# Designing a minibinder for a PadR family regulator

The target is a PadR family transcriptional regulator from Negativibacillus massiliensis.

Target sequence: MNTQFKKGALELCVLSQLKNADKYGYELTETISQEMELATGTLYLILKRLKDEDYVDVYSVESEGRPARKYYHLTQKGLEYQQTLCKEWKDFTAAVDRLIW

Starting binder: ESLYEKVVRLMLEKLGEKADKKEVKQYIFDVLDNVVLIEDEEEFARVVAKQFAQLRDYLKKNYPDVTDEDIDEIISALLKIIESLRQ

Predicted complex (target, then binder):
Amino acid sequence: MNTQFKKGALELCVLSQLKNADKYGYELTETISQEMELATGTLYLILKRLKDEDYVDVYSVESEGRPARKYYHLTQKGLEYQQTLCKEWKDFTAAVDRLIW
Amino acid sequence: ESLYEKVVRLMLEKLGEKADKKEVKQYIFDVLDNVVLIEDEEEFARVVAKQFAQLRDYLKKNYPDVTDEDIDEIISALLKIIESLRQ
């Protein structure tokens, strides 16, 4: 997949995965990787941007004898952004399809 | 093969048939989540050291046949990933 197509889609995919439940980094990686290539570094760049923009919150769950597990939570602002991006993606892909077929 | 996949494979080789692949993958990812995005260098050094000490204790407790040399190899490989992801 072309890198530029993938970057825009990956952010939307991450937001969409968090819509139904809080998830930790491994879950996000495994779920998205079943559908497309996802470099771990790319995921961290996306997550950092989403956190800095307040689209997601991060919290840690402690476990005895294991690293703390960091969960990502979609904020209300993030949900509204996800809904906007979904509409834009639908409109964009429809427009592209009309032009290339 | 990614650096992450290489470390998972290294850990499974060192830990033997009793190691669960999913648990190993999750452990490694949780380590990365705790350290990769730390911007402050002093905090990063402190948290990384804590994560590696915790990993050594975890491995010795759950895989008593693993050697300190094996653990050192795993830690070295993890540090390479961490440095790669922080660039």

Every structure and effect described here comes from computer prediction, with nothing measured in a laboratory.

## 1. Positions 34 and 37

The first mutant swaps N to F at binder position 34 and L to M at position 37. N34 hydrogen-bonds to the backbone of target A68, while L37 rests against target Y44 and K48. Predicted affinity is much lower, so the starting binder remains the working design. F34 contacts target A68 and K70 without the hydrogen bond, and M37 keeps only K48. Either loss could matter.

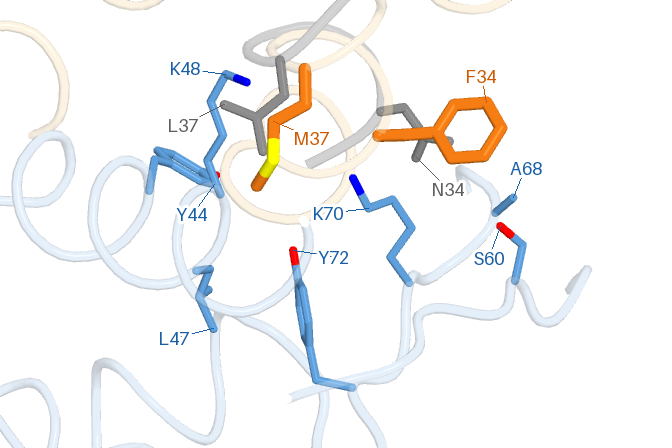
Swaps N to F at 34 and L to M at 37 near target Y44, K48, A68 and K70, with old side chains gray, new ones orange and target residues blue. The close-ups each come from a single predicted structure, whose polar contacts are dashed; only those that persist from model to model count as bonds in the text.

## 2. Position 39

E to D at position 39 shortens a binder loop residue that forms a salt bridge with target K48. The mutant comes out ahead in the prediction and becomes the working design. D39 keeps the bridge, despite lying near the similarly charged target D52, and binder N34 gains contact with target K70. The shorter acid may let the binder settle more favorably.

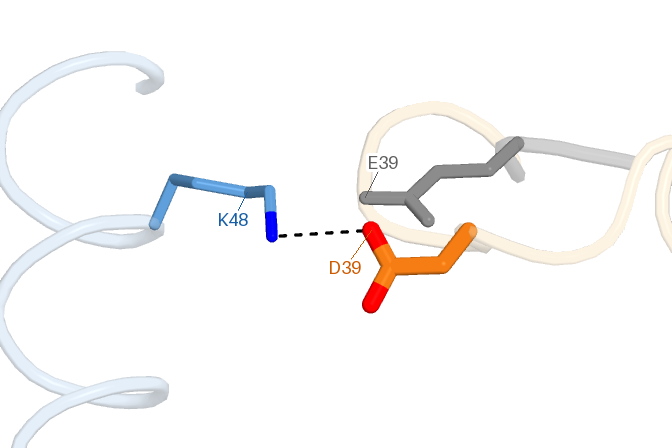
E to D at 39, beside target K48.

## 3. Position 52

F to K at position 52 alters a helix 3 residue with no lasting target contact. The swap is predicted to be tolerated, but is not carried forward. K52 also stays off the target, which probably explains the unchanged result.

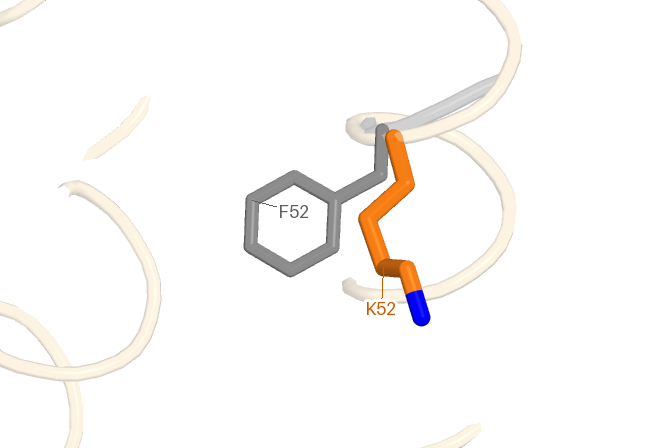
F to K at 52, with no target residue near enough to draw.

## 4. Position 33

The swap is D to M at position 33, in helix 2. D33 hydrogen-bonds to target Y44, Y72 and the G25 backbone, and lies against K70. This is predicted to weaken binding, and D stays. Methionine merely rests on target Y44, suggesting that nonpolar contact cannot replace the polar network.

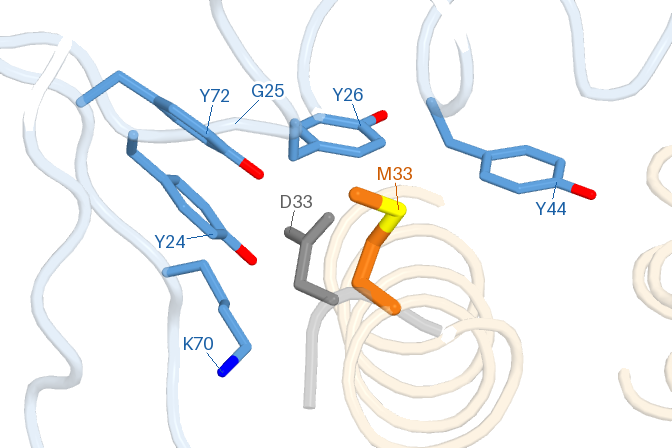
D to M at 33, among target G25, Y44, K70 and Y72.

## 5. Positions 26 and 32

Q to E at position 26 accompanies L to I at position 32. Q26 hydrogen-bonds to target Y24 and leans on target Y26, while L32 touches target Y44. The pair falls behind in the prediction and is dropped. Both new residues preserve those contacts, and E26 adds a salt bridge to target R69. However, binder D33 and N34 lose their packing against target K70, which may offset the gain.

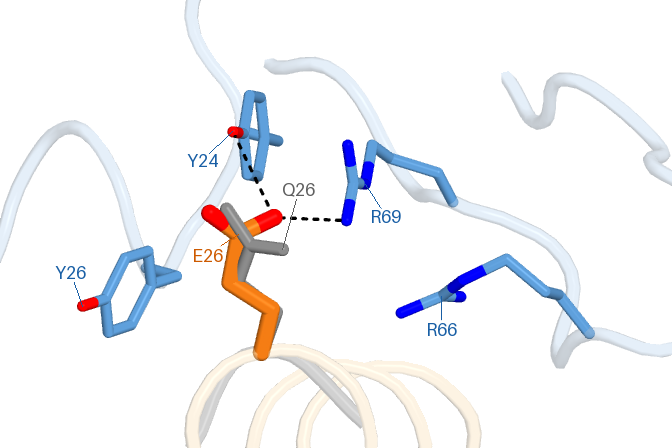
Q to E at 26, near target Y24, Y26 and R69.

## 6. Position 34

N to L at position 34 replaces the amide that bonds to the target's A68 backbone and touches K70. The swap is predicted to be severely damaging and is discarded. Leucine touches A68 without bonding, and binder D33 loses a hydrogen bond to target Y44. Since the two side chains are similar in size, lost polarity is the likely cause.

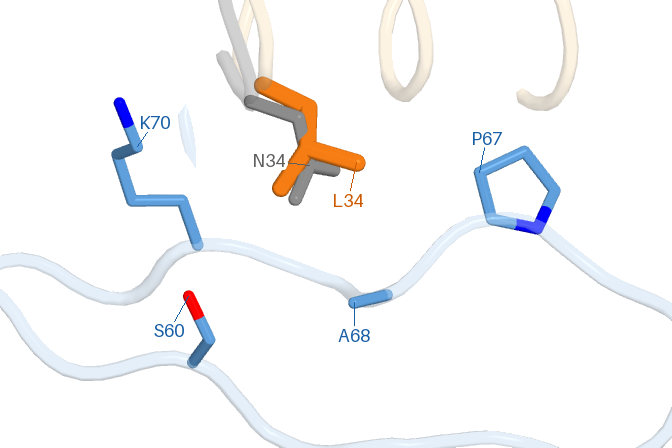
N to L at 34, near target A68 and K70.

## 7. Position 51

Q to R at position 51 changes a helix 3 residue that only grazes target P67. Predicted affinity is far lower, so Q remains. Arginine presses against P67, while binder D33 loses hydrogen bonds to target G25 and Y44. A long cation beside a loop carrying target R66 may displace the binder.

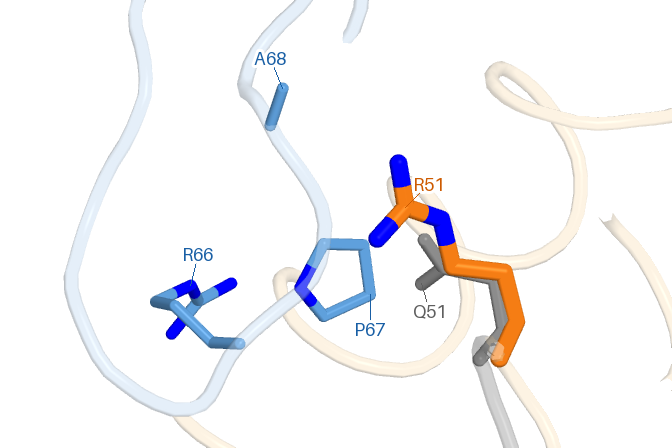
Q to R at 51, beside target R66, P67 and A68.

## 8. Positions 26 and 33

This mutant combines Q to F at position 26 with D to L at position 33. Q26 engages target Y24 and Y26, and D33 bonds to target G25, Y44 and Y72. It comes out far behind the working design in the prediction and is set aside. F26 touches target Y26 and L33 touches target Y44 and K70, but the hydrogen bonds at both positions vanish. Mutant 4 makes the loss of D33 a plausible contributor.

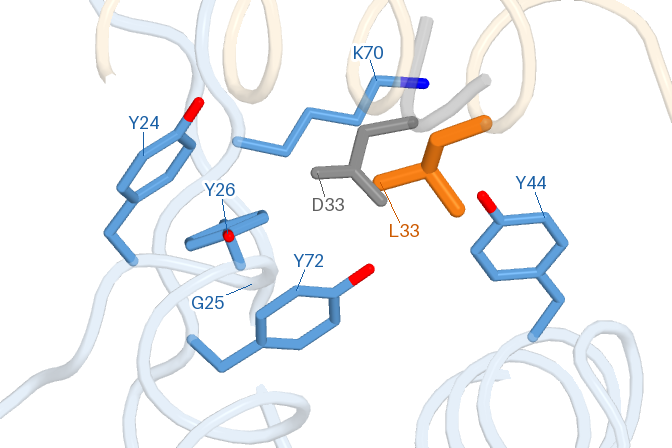
D to L at 33, among target G25, Y44, K70 and Y72.

## 9. Position 51

Q to G at position 51 removes the side chain that brushes target P67. This is predicted to weaken binding greatly, and Q is retained. Glycine makes no steady target contact, but so small a loss hardly explains the result. It may destabilize helix 3, and with arginine also unfavorable, glutamine seems to have a structural role.

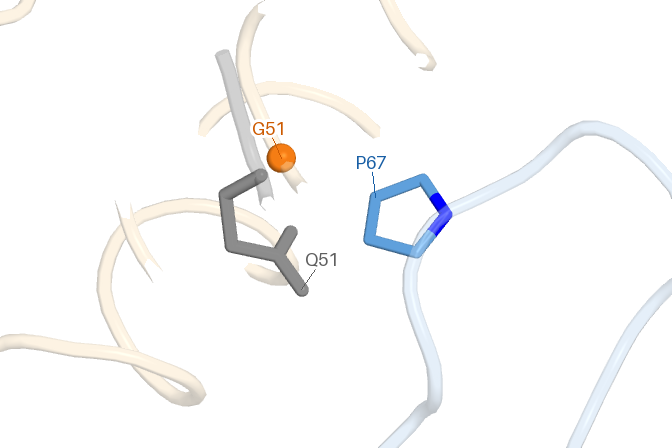
Q to G at 51, near target P67.

## 10. Position 31

V to M at position 31 lengthens another binder residue in light contact with target P67. Predicted affinity is lower, and valine stays. M31 sits more fully on P67, while binder L32 leaves target Y44 and binder D33 loses its bond to target G25. Extra bulk here may nudge helix 2 out of place.

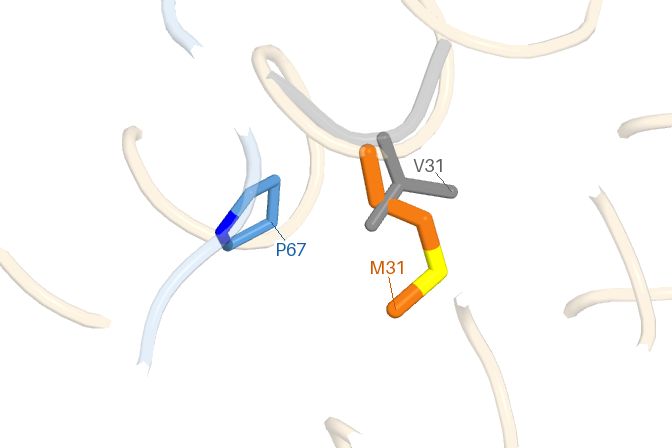
V to M at 31, next to target P67.

## 11. Positions 27 and 29

The swaps are Y to L at position 27 and F to E at position 29. Y27 lies against target R66 and P67, and F29 covers target G25, Y26, T29, T40 and Y44. Predicted affinity is about the same, leaving the working design unchanged. L27 only skims its partners, whereas E29 keeps target Y26 and T29 and hydrogen-bonds to Y44. New polar contacts, including a salt bridge from binder D33 to target K70, may balance the lost packing.

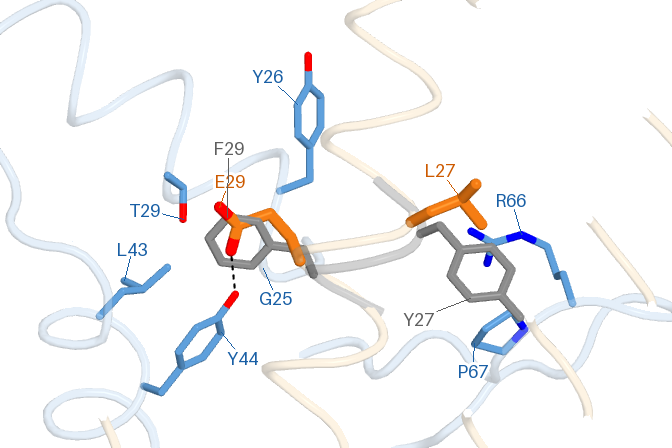
Y to L at 27 and F to E at 29, near target Y26, T29, Y44, R66 and P67.

## 12. Positions 29 and 34

F to Q at position 29 is paired with N to D at position 34. F29 spans the patch between target Y26 and Y44, and N34 bonds to the target's A68 backbone. The combination is predicted to be damaging and is not kept. Q29 hydrogen-bonds to target T29 and Y44, while D34 trades the backbone bond for a salt bridge with target K70. Aspartate lacks asparagine's side-chain donor, a possible cause that this pair cannot isolate.

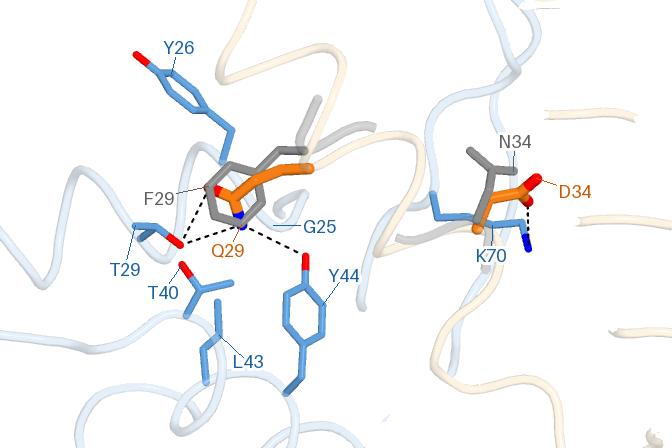
F to Q at 29 and N to D at 34, near target T29, Y44 and K70.

## 13. Position 29

F to S at position 29 removes the ring from that same target patch. The prediction shows essentially no change, and F stays in the working design. S29 touches target Y26 and has a backbone hydrogen bond with target Y44, while binder L37 reaches target K51 and V58. Despite its broad contact, the ring appears dispensable.

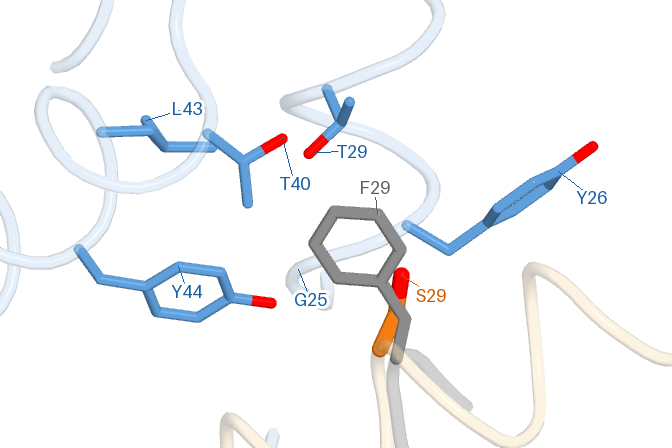
F to S at 29, among target Y26, T29, T40 and Y44.

## 14. Positions 29 and 32

F to V at position 29 joins L to Q at position 32, replacing two residues that touch target Y44. The mutant lands far behind in the prediction and is dropped. V29 reaches only target G25 and Y26, and Q32 scarcely meets target T40 and Y44. Since serine is tolerated at 29, the cause may be the polar Q32 or the loosening of both positions from Y44.

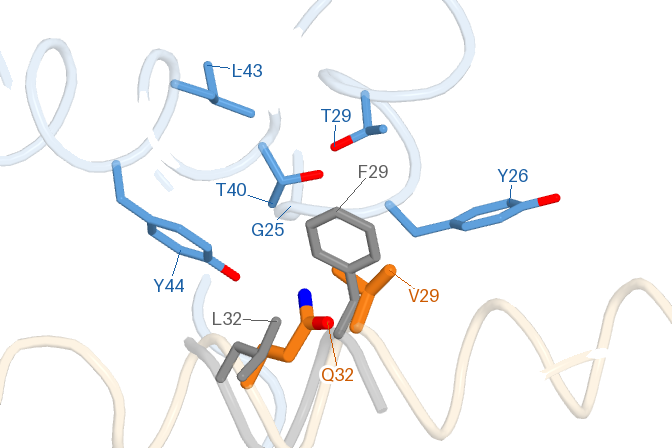
F to V at 29 and L to Q at 32, near target G25, Y26, T40 and Y44.

## 15. Positions 26 and 34

Q to E at position 26 comes with N to T at position 34. The old amides hydrogen-bond to target Y24 and A68, respectively. Together the swaps are predicted to weaken binding, and neither is adopted. E26 again bridges to target R69, but T34 only brushes target A68 and K70. The missing backbone bond is again a likely contributor.

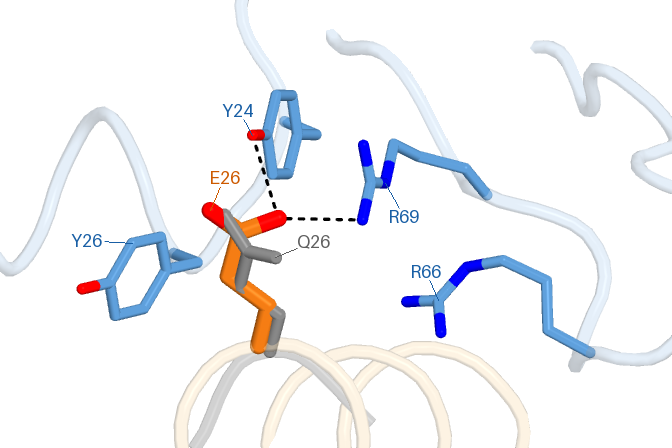
Q to E at 26, with target Y24, Y26, R66 and R69.

## 16. Positions 29 and 31

Here the swaps are F to M at position 29 and V to E at position 31. F29 stretches from target Y26 to Y44, and V31 grazes target P67. Predicted affinity is lower, so the working design stands. M29 loses target T40 and Y44, while E31 lies against P67. As in mutant 10, a longer residue at 31 may fit poorly, though either swap could be responsible.

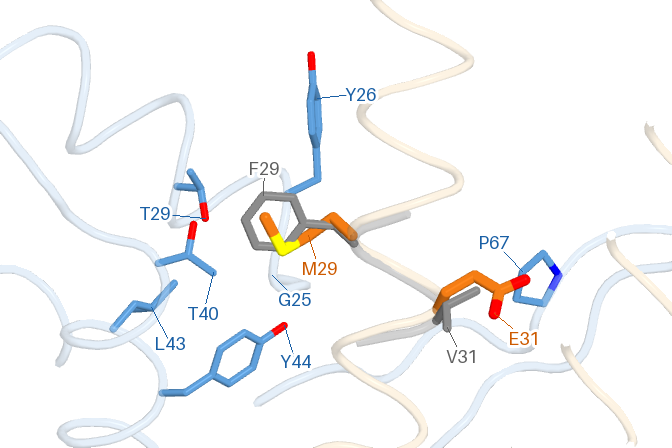
F to M at 29 and V to E at 31, near target Y26, T40, Y44 and P67.

## 17. Positions 26 and 52

Q to I at position 26 is combined with F to K at position 52. Q26 contacts target Y24 and Y26, while F52 has no steady target partner. The pair is predicted to be advantageous, and both swaps enter the working design. I26 gives up the Y24 hydrogen bond but stays on target Y26. Binder L37 and Y58 gain contacts with target K51 and R66, respectively. Because K52 alone is neutral, isoleucine against the aromatic ring probably drives the gain, although the swaps may cooperate.

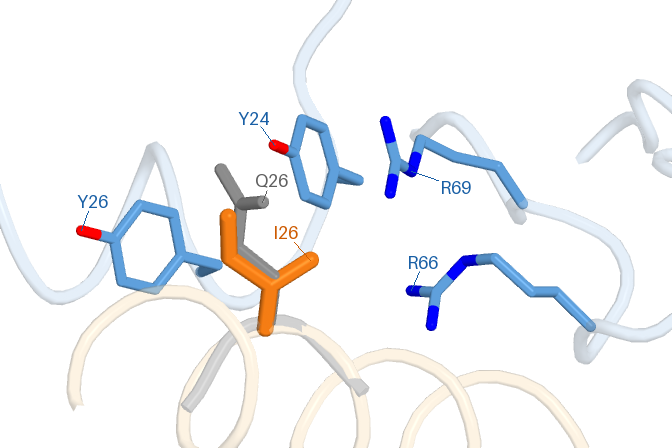
Q to I at 26, near target Y24 and Y26.

## 18. Positions 77 and 81

A to L at position 77 and I to L at position 81 alter helix 4 residues without stable target contacts. They are predicted to strengthen binding, and both are kept. Neither leucine engages the target, so contacts do not explain the gain. Better packing within the binder is one possibility.

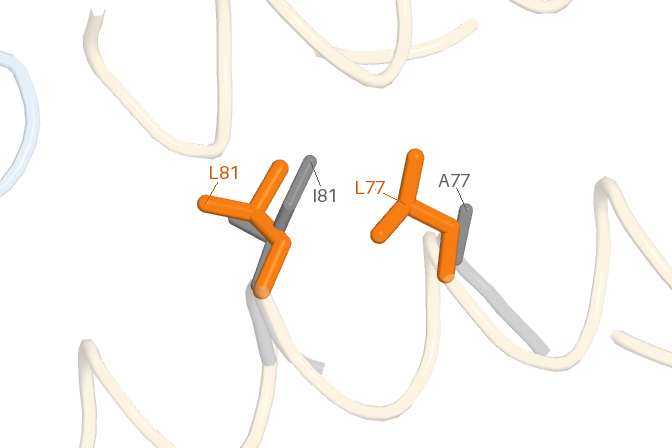
A to L at 77 and I to L at 81, with no target residue close enough to show.

## What the target wants from a binder

The best design carries I26, D39, K52, L77 and L81. It comes out far ahead of the start in the prediction, with a confidently modelled interface.

Final binder: ESLYEKVVRLMLEKLGEKADKKEVKIYIFDVLDNVVLIDDEEEFARVVAKQKAQLRDYLKKNYPDVTDEDIDEIISLLLKLIESLRQ

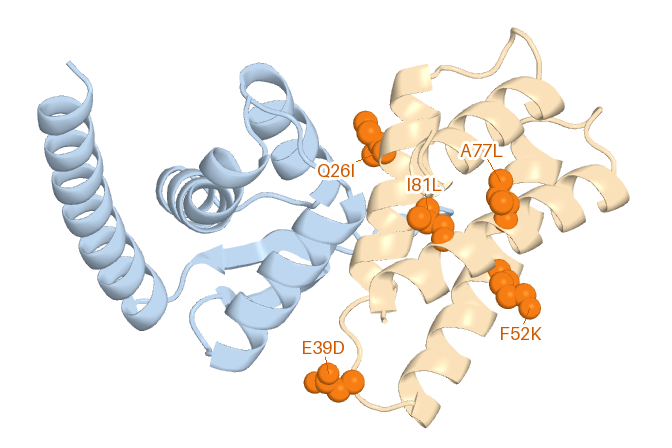
The final complex, with the target pale blue, the binder pale orange and side chains that differ from the start as orange spheres.

The predictions favor a polar center on binder helix 2: D33 bonding to target G25, Y44 and Y72, and N34 bonding to the target's A68 backbone. Every mutant replacing either falls behind. Binder acids meet the nearby positive charges, with E23 at target R66, D30 at R66 and R69, and the short D39 at K48.

Around this center, the favored design places nonpolar side chains on the target's tyrosines, with binder I26 on Y26 and binder L32, V36 and L85 on Y44. Binder position 29 is more forgiving than its contacts suggest, and the leucine pair at 77 and 81 helps from outside the interface.

In the binder, the predictions argue against nonpolar swaps at 33 or 34, longer side chains at 31, and arginine or glycine at 51. A new salt bridge is no guarantee of progress, particularly when contacts at the polar center are lost along with it.